The target is a DNA-binding protein from Pseudomonadota, possibly a single domain of it.

Target sequence: MDIPTYITLSEARNELSSIGVVLSDRQIKRAADKDAQGKRKLPFFVDPLTGTLKIEKGALVAAYRKLQVEAENNLQE

Starting antibody Fv, numbered sequentially along each chain: VH: EVTLKESGPALVKPTQTLTLTCTFSGFPLNASFLLIGWIRQPPGKALEWLANIAANDEKYYNPSLKNRLTISKDTSKNQVVLTMTNMDPVDTATYYCAKALLPTLDVWGQGTMVTVSS VL: DIQMTQSPSSLSASVGDRVTITCLASEDVDYFLAWYQQKPGKAPKLLIYAIRYLDSGVPSRFSGSGSGTDYTLTISSLQPEDFATYYCQQSRSYPWTFGGGTKVEIK

In silico complex, binder last:
């Protein structure tokens, strides 16, 4: 039984740090914000009650893993 | 494709120091997200994590084996080196190096069997 | 240290059977739970990461579930190539630890 846990931008930064991924506030914010095509690198959403960005913890790990695979593929070019 | 290969002696005498080298290809060792670990498995027994080394040279050791383990890397040779001092027959195992895809070990070497006996 | 206790230590099953393997952690491991498959003479292979996500190329008959301290690997319809030893592993905190393994054998 999986119960979702939603965390803030700063909590997500801390979560990634606990697994050895150290990002600056600017780096995590850039990954969370929409790009020019309206897409986010990490699946954050705006919490309608607080107006702040939130992400589900499991989705954070899965999404970051995908970004890491992309980065690995680019280094092989 | 990423590959890893362990190398080192197959036989070590008690009290000697074991040196194992993990050579990997398909991926530069200095990549900022890289994490390489060592895991061992005694014959017929469970896996035991030994150590990790990160791209920023941060090192993590299994505390049950602290003071016996040293992990280092040589980015020019794409190698990670593990040394383990004061070997004992109970340390007989297959030793694996593995690449992390956080938070997991996604690519493993084939392993190298190390026997510790007189 | 976080201890991982797997059960059963071994089981016998037939092709087509549903197999369930459990892993109990001595404390909450959050999403930092993985499953590995190991065949004799081979290195472990990652099956599942973050409790429930399948690694690339892993068949959909494998699934993971659980939360807190209780985790389960399920094989919905056992195939001949699934006879192996399975390990859970936590990466919540150092030292990283594995379960004792579950050997799945042909009946």

All structures and binding effects described here are computed estimates and would need to be confirmed by experiment.

## Trial 1

Heavy-chain K99D + L102R is predicted to bind worse than the starting design. Both swaps fall in CDR-H3, where one reverses a charge and the other replaces a hydrophobic side chain with a cation. Neither design has a reliable placement on the target, so contacts cannot explain the difference. The starting design remains the current lead.

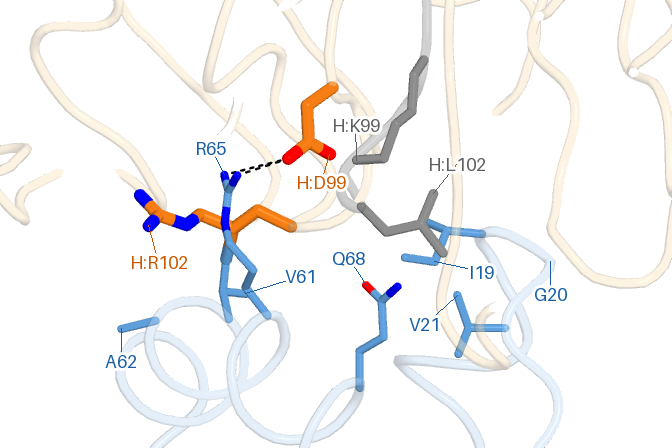
Heavy-chain K99D + L102R, with old side chains in gray, new ones in orange and target residues, including I19, V61 and R65, in blue. Each close-up shows one of several predicted models, with close polar atoms joined by dashes; some don't hold up in repeat predictions, and the text doesn't count them.

## Trial 2

With heavy-chain K99H, predicted affinity is lower. Histidine is shorter than lysine and mostly uncharged at neutral pH, which may point to a preference for positive charge at this CDR-H3 position. Both poses are too uncertain to confirm this, and the swap is dropped.

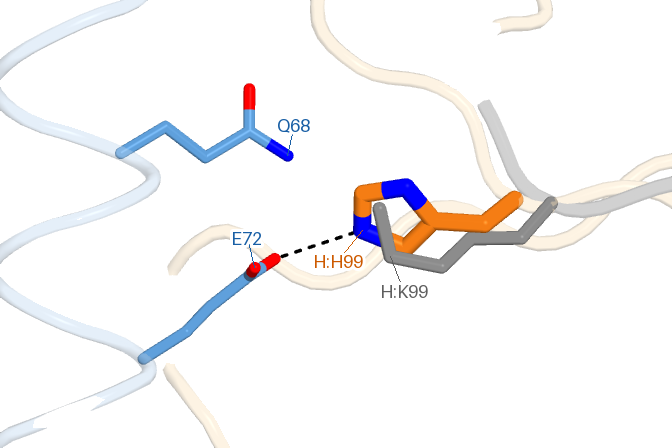
Heavy-chain K99H with target Q68 and E72.

## Trial 3

Heavy-chain P103L makes predicted binding much stronger. The proline version has no dependable pose, whereas the variant settles on the target with its new CDR-H3 leucine against target I19, a hydrophobic helix residue. Leucine plausibly helps both by covering that side chain and by freeing the loop from proline's backbone constraint. This variant becomes the current lead.

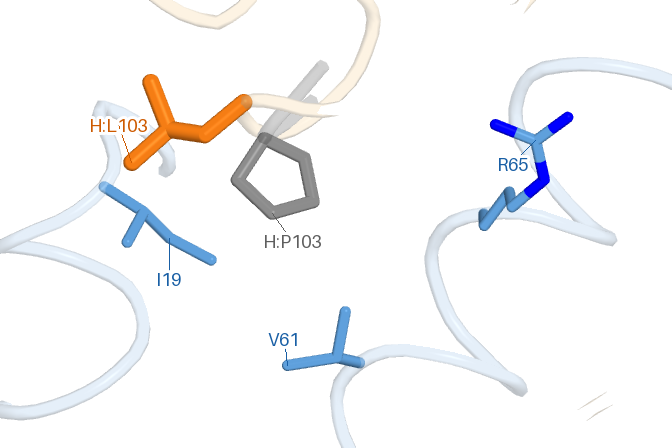
Heavy-chain P103L with target I19, V61 and R65.

## Trial 4

Heavy-chain F33W + light-chain D55E is strongly disfavored by the calculation. In the current lead, heavy-chain F33 of CDR-H1 rests against target G20, V21, Y64 and Q68, and light-chain D55 of CDR-L2 forms a salt bridge with target R65. The variant cannot be placed reliably. Each swap preserves chemical class but adds size, so either could upset a close fit.

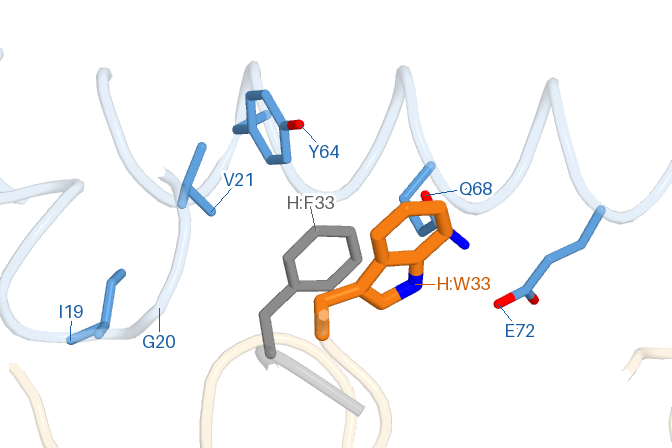
Heavy-chain F33W, overlaid on the earlier design's pose, with target G20, V21, Y64 and Q68.

## Trial 5

Heavy-chain L102M gives much lower predicted affinity. The CDR-H3 leucine sits among target I19, V61, Y64 and R65, spanning two helices, and with methionine the binding mode becomes uncertain. Both residues are hydrophobic and similar in size, so the contacts offer no clear reason for so large a drop. The current lead is unchanged.

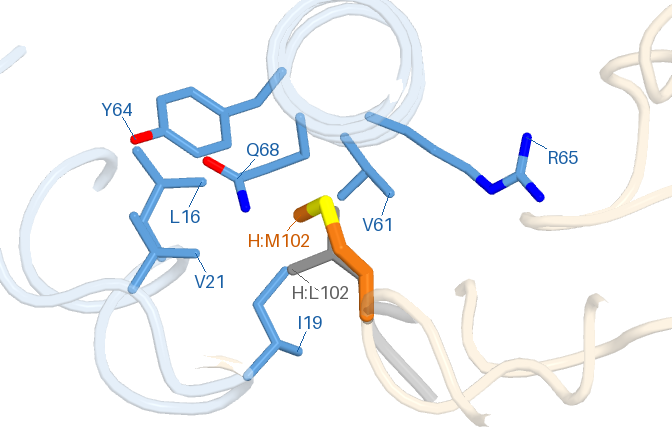
Heavy-chain L102M with target I19, V61, Y64 and R65.

## Trial 6

Heavy-chain L102M + light-chain Y49I is predicted to bind better and becomes the current lead. Methionine keeps the leucine's partners and also reaches target V21. In the light-chain framework, Y49 lies against target A62 and R65, while isoleucine only grazes that area. Light-chain Y31 and A50 gain contact with target G58, and light-chain S65 with target D2.

This variant differs from that of trial 5 only by light-chain Y49I, so that swap accounts for the recovery when methionine is present. Removing the bulky ring may let both chains seat differently on the target, although its effect without the methionine is untested.

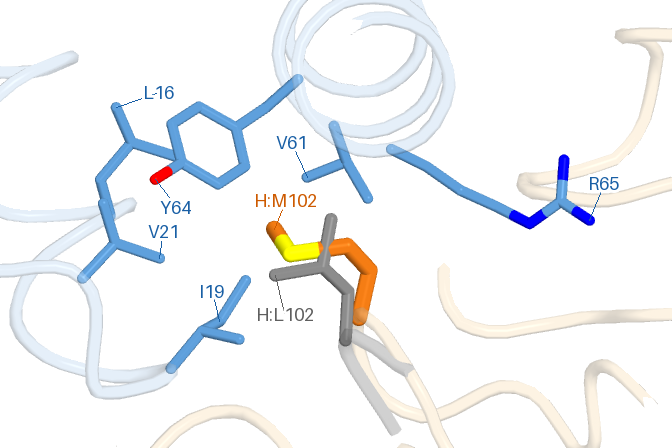
Heavy-chain L102M with target I19, V21, V61, Y64 and R65.

## Trial 7

After light-chain Y53E, predicted binding is far weaker. The CDR-L2 tyrosine hydrogen-bonds to target E56 and covers target G58, A59 and A62, but the glutamate variant has no trustworthy pose. A likely cause is the loss of a flat ring over these small helix residues, compounded by a negative charge near target E56. Tyrosine stays.

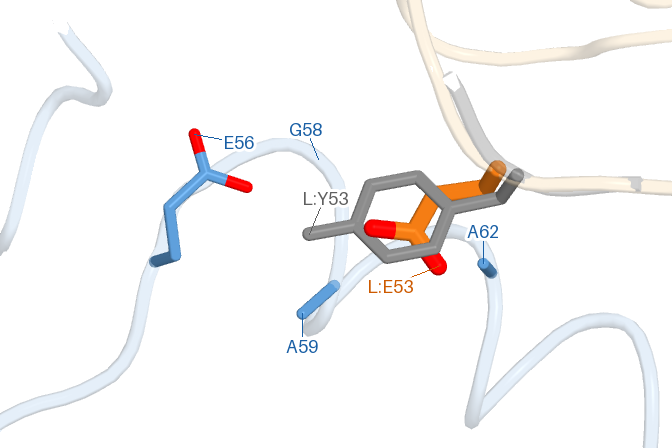
Light-chain Y53E with target E56, G58, A59 and A62.

## Trial 8

Light-chain Y31N + D55Y is predicted to bind much worse. Light-chain Y31 in CDR-L1 hydrogen-bonds to target E15 and lies against it and target K57, G58 and V61, while light-chain D55 pairs with target R65. The variant lacks a well-defined binding mode. Asparagine probably covers too little surface, and tyrosine cannot replace a salt bridge, but the two effects cannot be separated.

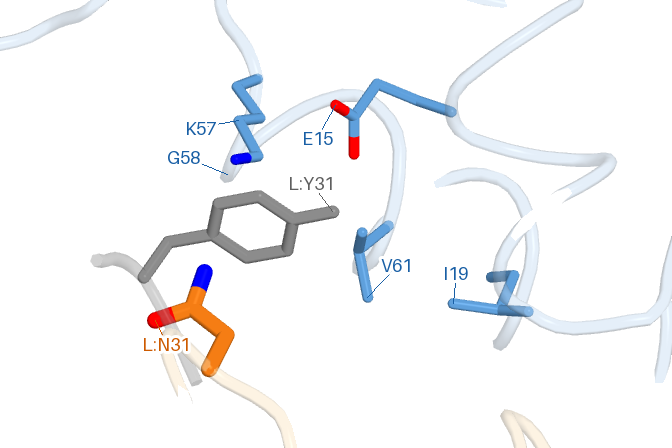
Light-chain Y31N with target E15, K57, G58 and V61.

## Trial 9

For heavy-chain K99R + light-chain F32K, predicted affinity is higher, and both swaps enter the current lead. Arginine preserves the lysine's salt bridge with target E72. In CDR-L1, a phenylalanine that only brushes target E15 and I19 gives way to a lysine that forms a salt bridge with E15.

Heavy-chain D106 also gains packing against target R65, as does light-chain D30 against target K57, while heavy-chain F27 loses its packing against target E72. The new charge pair is a plausible source of the gain, though neither swap is tested alone.

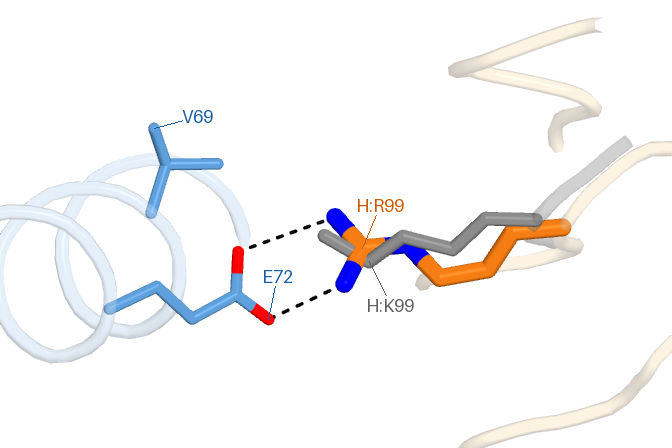
Heavy-chain K99R with target V69 and E72.

## Trial 10

Light-chain A50Q + R52N, both in CDR-L2, leaves predicted binding much weaker. Arginine forms salt bridges with target D2 and E56, whereas asparagine hardly reaches D2. Alanine fits against target G58, but the larger glutamine meets target V61, with which heavy-chain M102 loses contact. Lost charge pairing and crowding may both contribute, despite a new hydrogen bond from light-chain Y53 to the backbone of target A59.

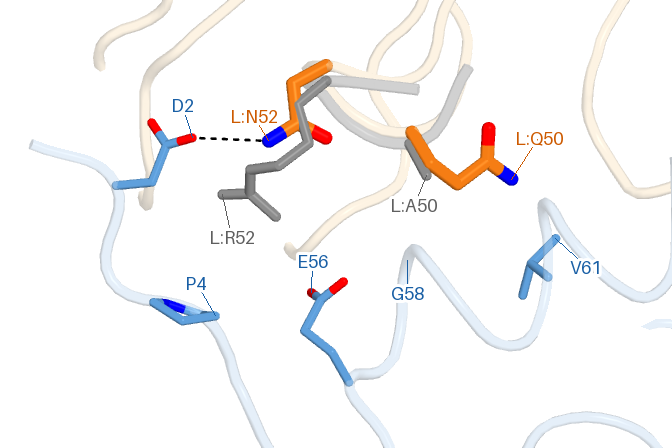
Light-chain A50Q + R52N with target D2, E56, G58 and V61.

## Trial 11

Heavy-chain D106E + light-chain Y31D is heavily disfavored by the calculation. Heavy-chain D106 in CDR-H3 is salt-bridged to target R65, and light-chain Y31 spans target E15, K57, G58 and V61. After the swaps, the Fv has no reliable position. Aspartate would remove the ring and bring a like charge toward target E15, while the longer glutamate may misalign the bridge; either could be responsible.

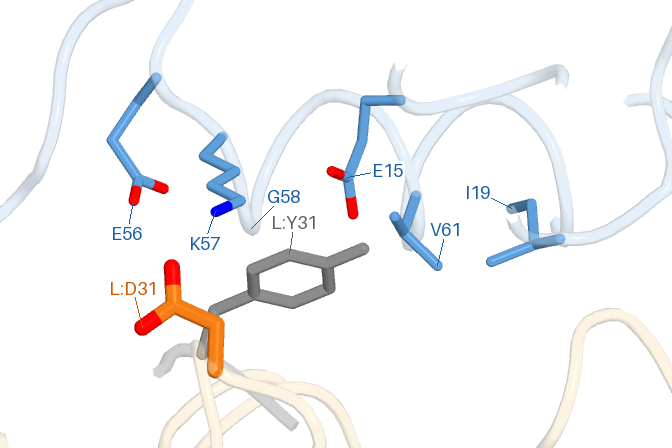
Light-chain Y31D with target E15, K57, G58 and V61.

## Trial 12

The variant carrying heavy-chain S32M + light-chain R52H is predicted to bind worse. In CDR-H1, serine's hydrogen bond to the backbone of target G20 becomes a simple packing contact. Histidine hydrogen-bonds to target D2 but lacks arginine's salt bridges to D2 and E56, and light-chain S67 loses a hydrogen bond to the backbone of target M1. Weaker polar anchoring at either swapped site could explain the result.

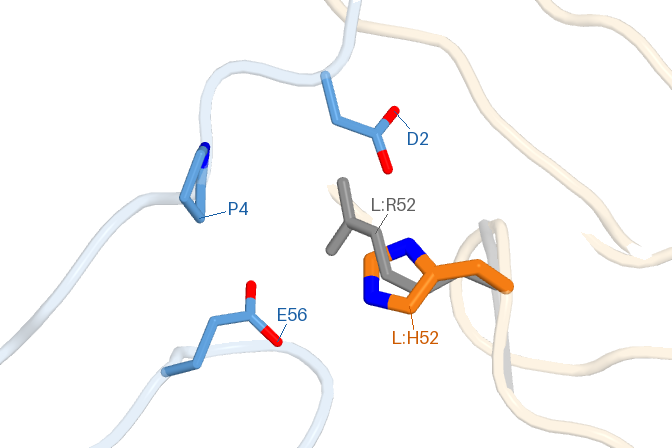
Light-chain R52H with target D2, P4 and E56.

## Trial 13

Heavy-chain F33I + M102L lowers predicted affinity. Isoleucine still touches target G20, V21 and Q68 but misses Y64, which phenylalanine reaches. Leucine meets the same target residues as methionine does in the current lead, although neighboring heavy-chain L101 loses contact with target R65. Looser packing along this helix is a reasonable inference, without singling out either swap.

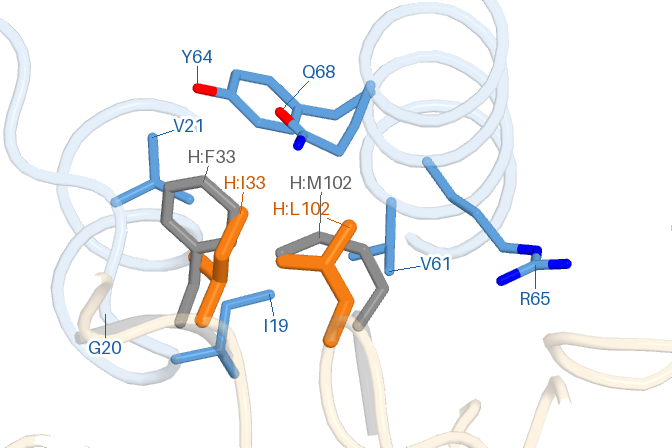
Heavy-chain F33I + M102L with target I19, V21, Y64 and R65.

## Trial 14

With heavy-chain M102I + light-chain Y53N, predicted binding is weaker. Isoleucine retains target Y64 and R65 but gives up I19 and V61. Asparagine keeps only target A62, losing the tyrosine's hydrogen bond to E56 and its cover of G58 and A59. The salt bridge from light-chain K32 to target E15 also disappears. Both replacements appear too short to span the original surfaces.

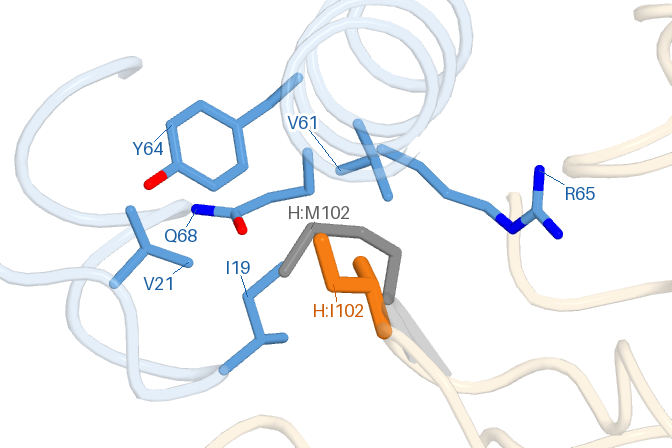
Heavy-chain M102I with target I19, V61, Y64 and R65.

## Trial 15

Light-chain D30W is disfavored by the calculation. The CDR-L1 aspartate forms a salt bridge with target K57, despite lying near the like charge of target E15. Tryptophan makes no consistent contact, and the bridge between light-chain K32 and target E15 is lost, along with framework packing against target D2 and I3. The aspartate's pairing seems to be worth more than relief of the nearby repulsion.

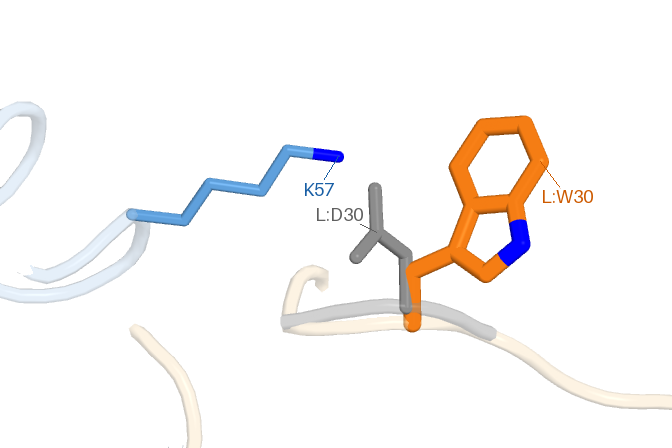
Light-chain D30W with target K57.

## Trial 16

Heavy-chain F33Y leaves predicted affinity essentially unchanged. Tyrosine keeps the phenylalanine's contacts with target G20, V21, Y64 and Q68 and adds a hydrogen bond to Q68. That bond may only repay the cost of removing water from the hydroxyl. The current lead retains phenylalanine.

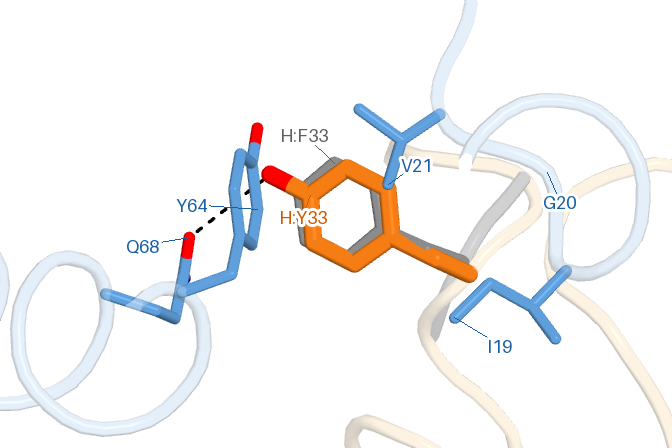
Heavy-chain F33Y with target G20, V21, Y64 and Q68.

## Trial 17

Heavy-chain F27Y + F33M is predicted to bind about as well as the current lead and is not carried forward. Heavy-chain F27 in CDR-H1 only skims target E72, whereas tyrosine rests against target E72 and L75 and hydrogen-bonds to Q68. Methionine keeps target V21 and Y64 but loses G20 and Q68. A gain at one site may offset a loss at the other.

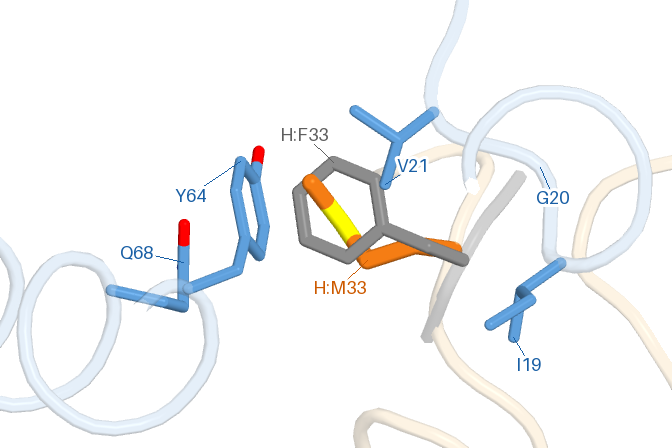
Heavy-chain F33M with target G20, V21, Y64 and Q68.

## Final design and target preferences

The best design overall comes from trial 9 and carries heavy-chain K99R + L102M + P103L and light-chain F32K + Y49I. Its interface is modelled with confidence, and its predicted binding is far stronger than that of the starting design.

Final sequence: VH: EVTLKESGPALVKPTQTLTLTCTFSGFPLNASFLLIGWIRQPPGKALEWLANIAANDEKYYNPSLKNRLTISKDTSKNQVVLTMTNMDPVDTATYYCARALMLTLDVWGQGTMVTVSS VL: DIQMTQSPSSLSASVGDRVTITCLASEDVDYKLAWYQQKPGKAPKLLIIAIRYLDSGVPSRFSGSGSGTDYTLTISSLQPEDFATYYCQQSRSYPWTFGGGTKVEIK

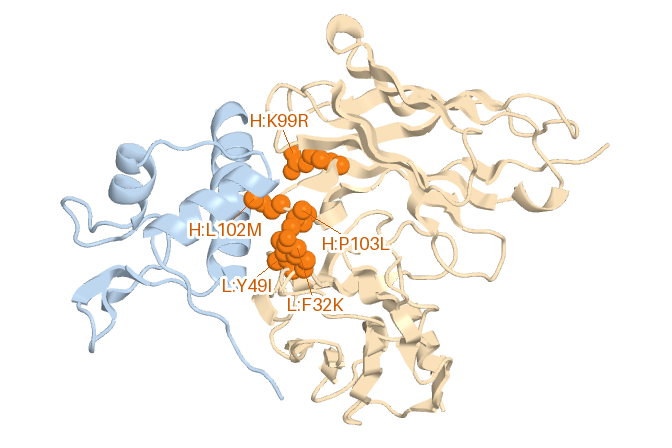
The whole final complex, with the target in pale blue, the binder in pale orange and side chains that differ from the start as orange spheres.

The predictions favor a hydrophobic center over target I19, V21, V61 and Y64. Heavy-chain leucine at 103, in place of proline, has the clearest support. Heavy-chain 33 suits phenylalanine or tyrosine about equally, and heavy-chain L101 lies along target R65 and Q68. Methionine at heavy-chain 102 is favored with isoleucine at light-chain 49 but strongly disfavored with tyrosine there. Light-chain Y31 and Y53 supply rings that cover the helix around target G58 and hydrogen-bond to nearby glutamates, with the small light-chain A50 alongside.

Around this center, the calculation favors complementary charges. Heavy-chain R99 faces target E72, light-chain K32 faces target E15, and light-chain R52 faces target D2 and E56. Light-chain D30 pairs with target K57, while light-chain D55 and heavy-chain D106 share target R65.

The predictions argue against removing these charge pairs, replacing the two light-chain tyrosines with acidic or small polar residues, and enlarging side chains where the fit may already be close. Many of these preferences rest on paired swaps, so they are less certain for any single position.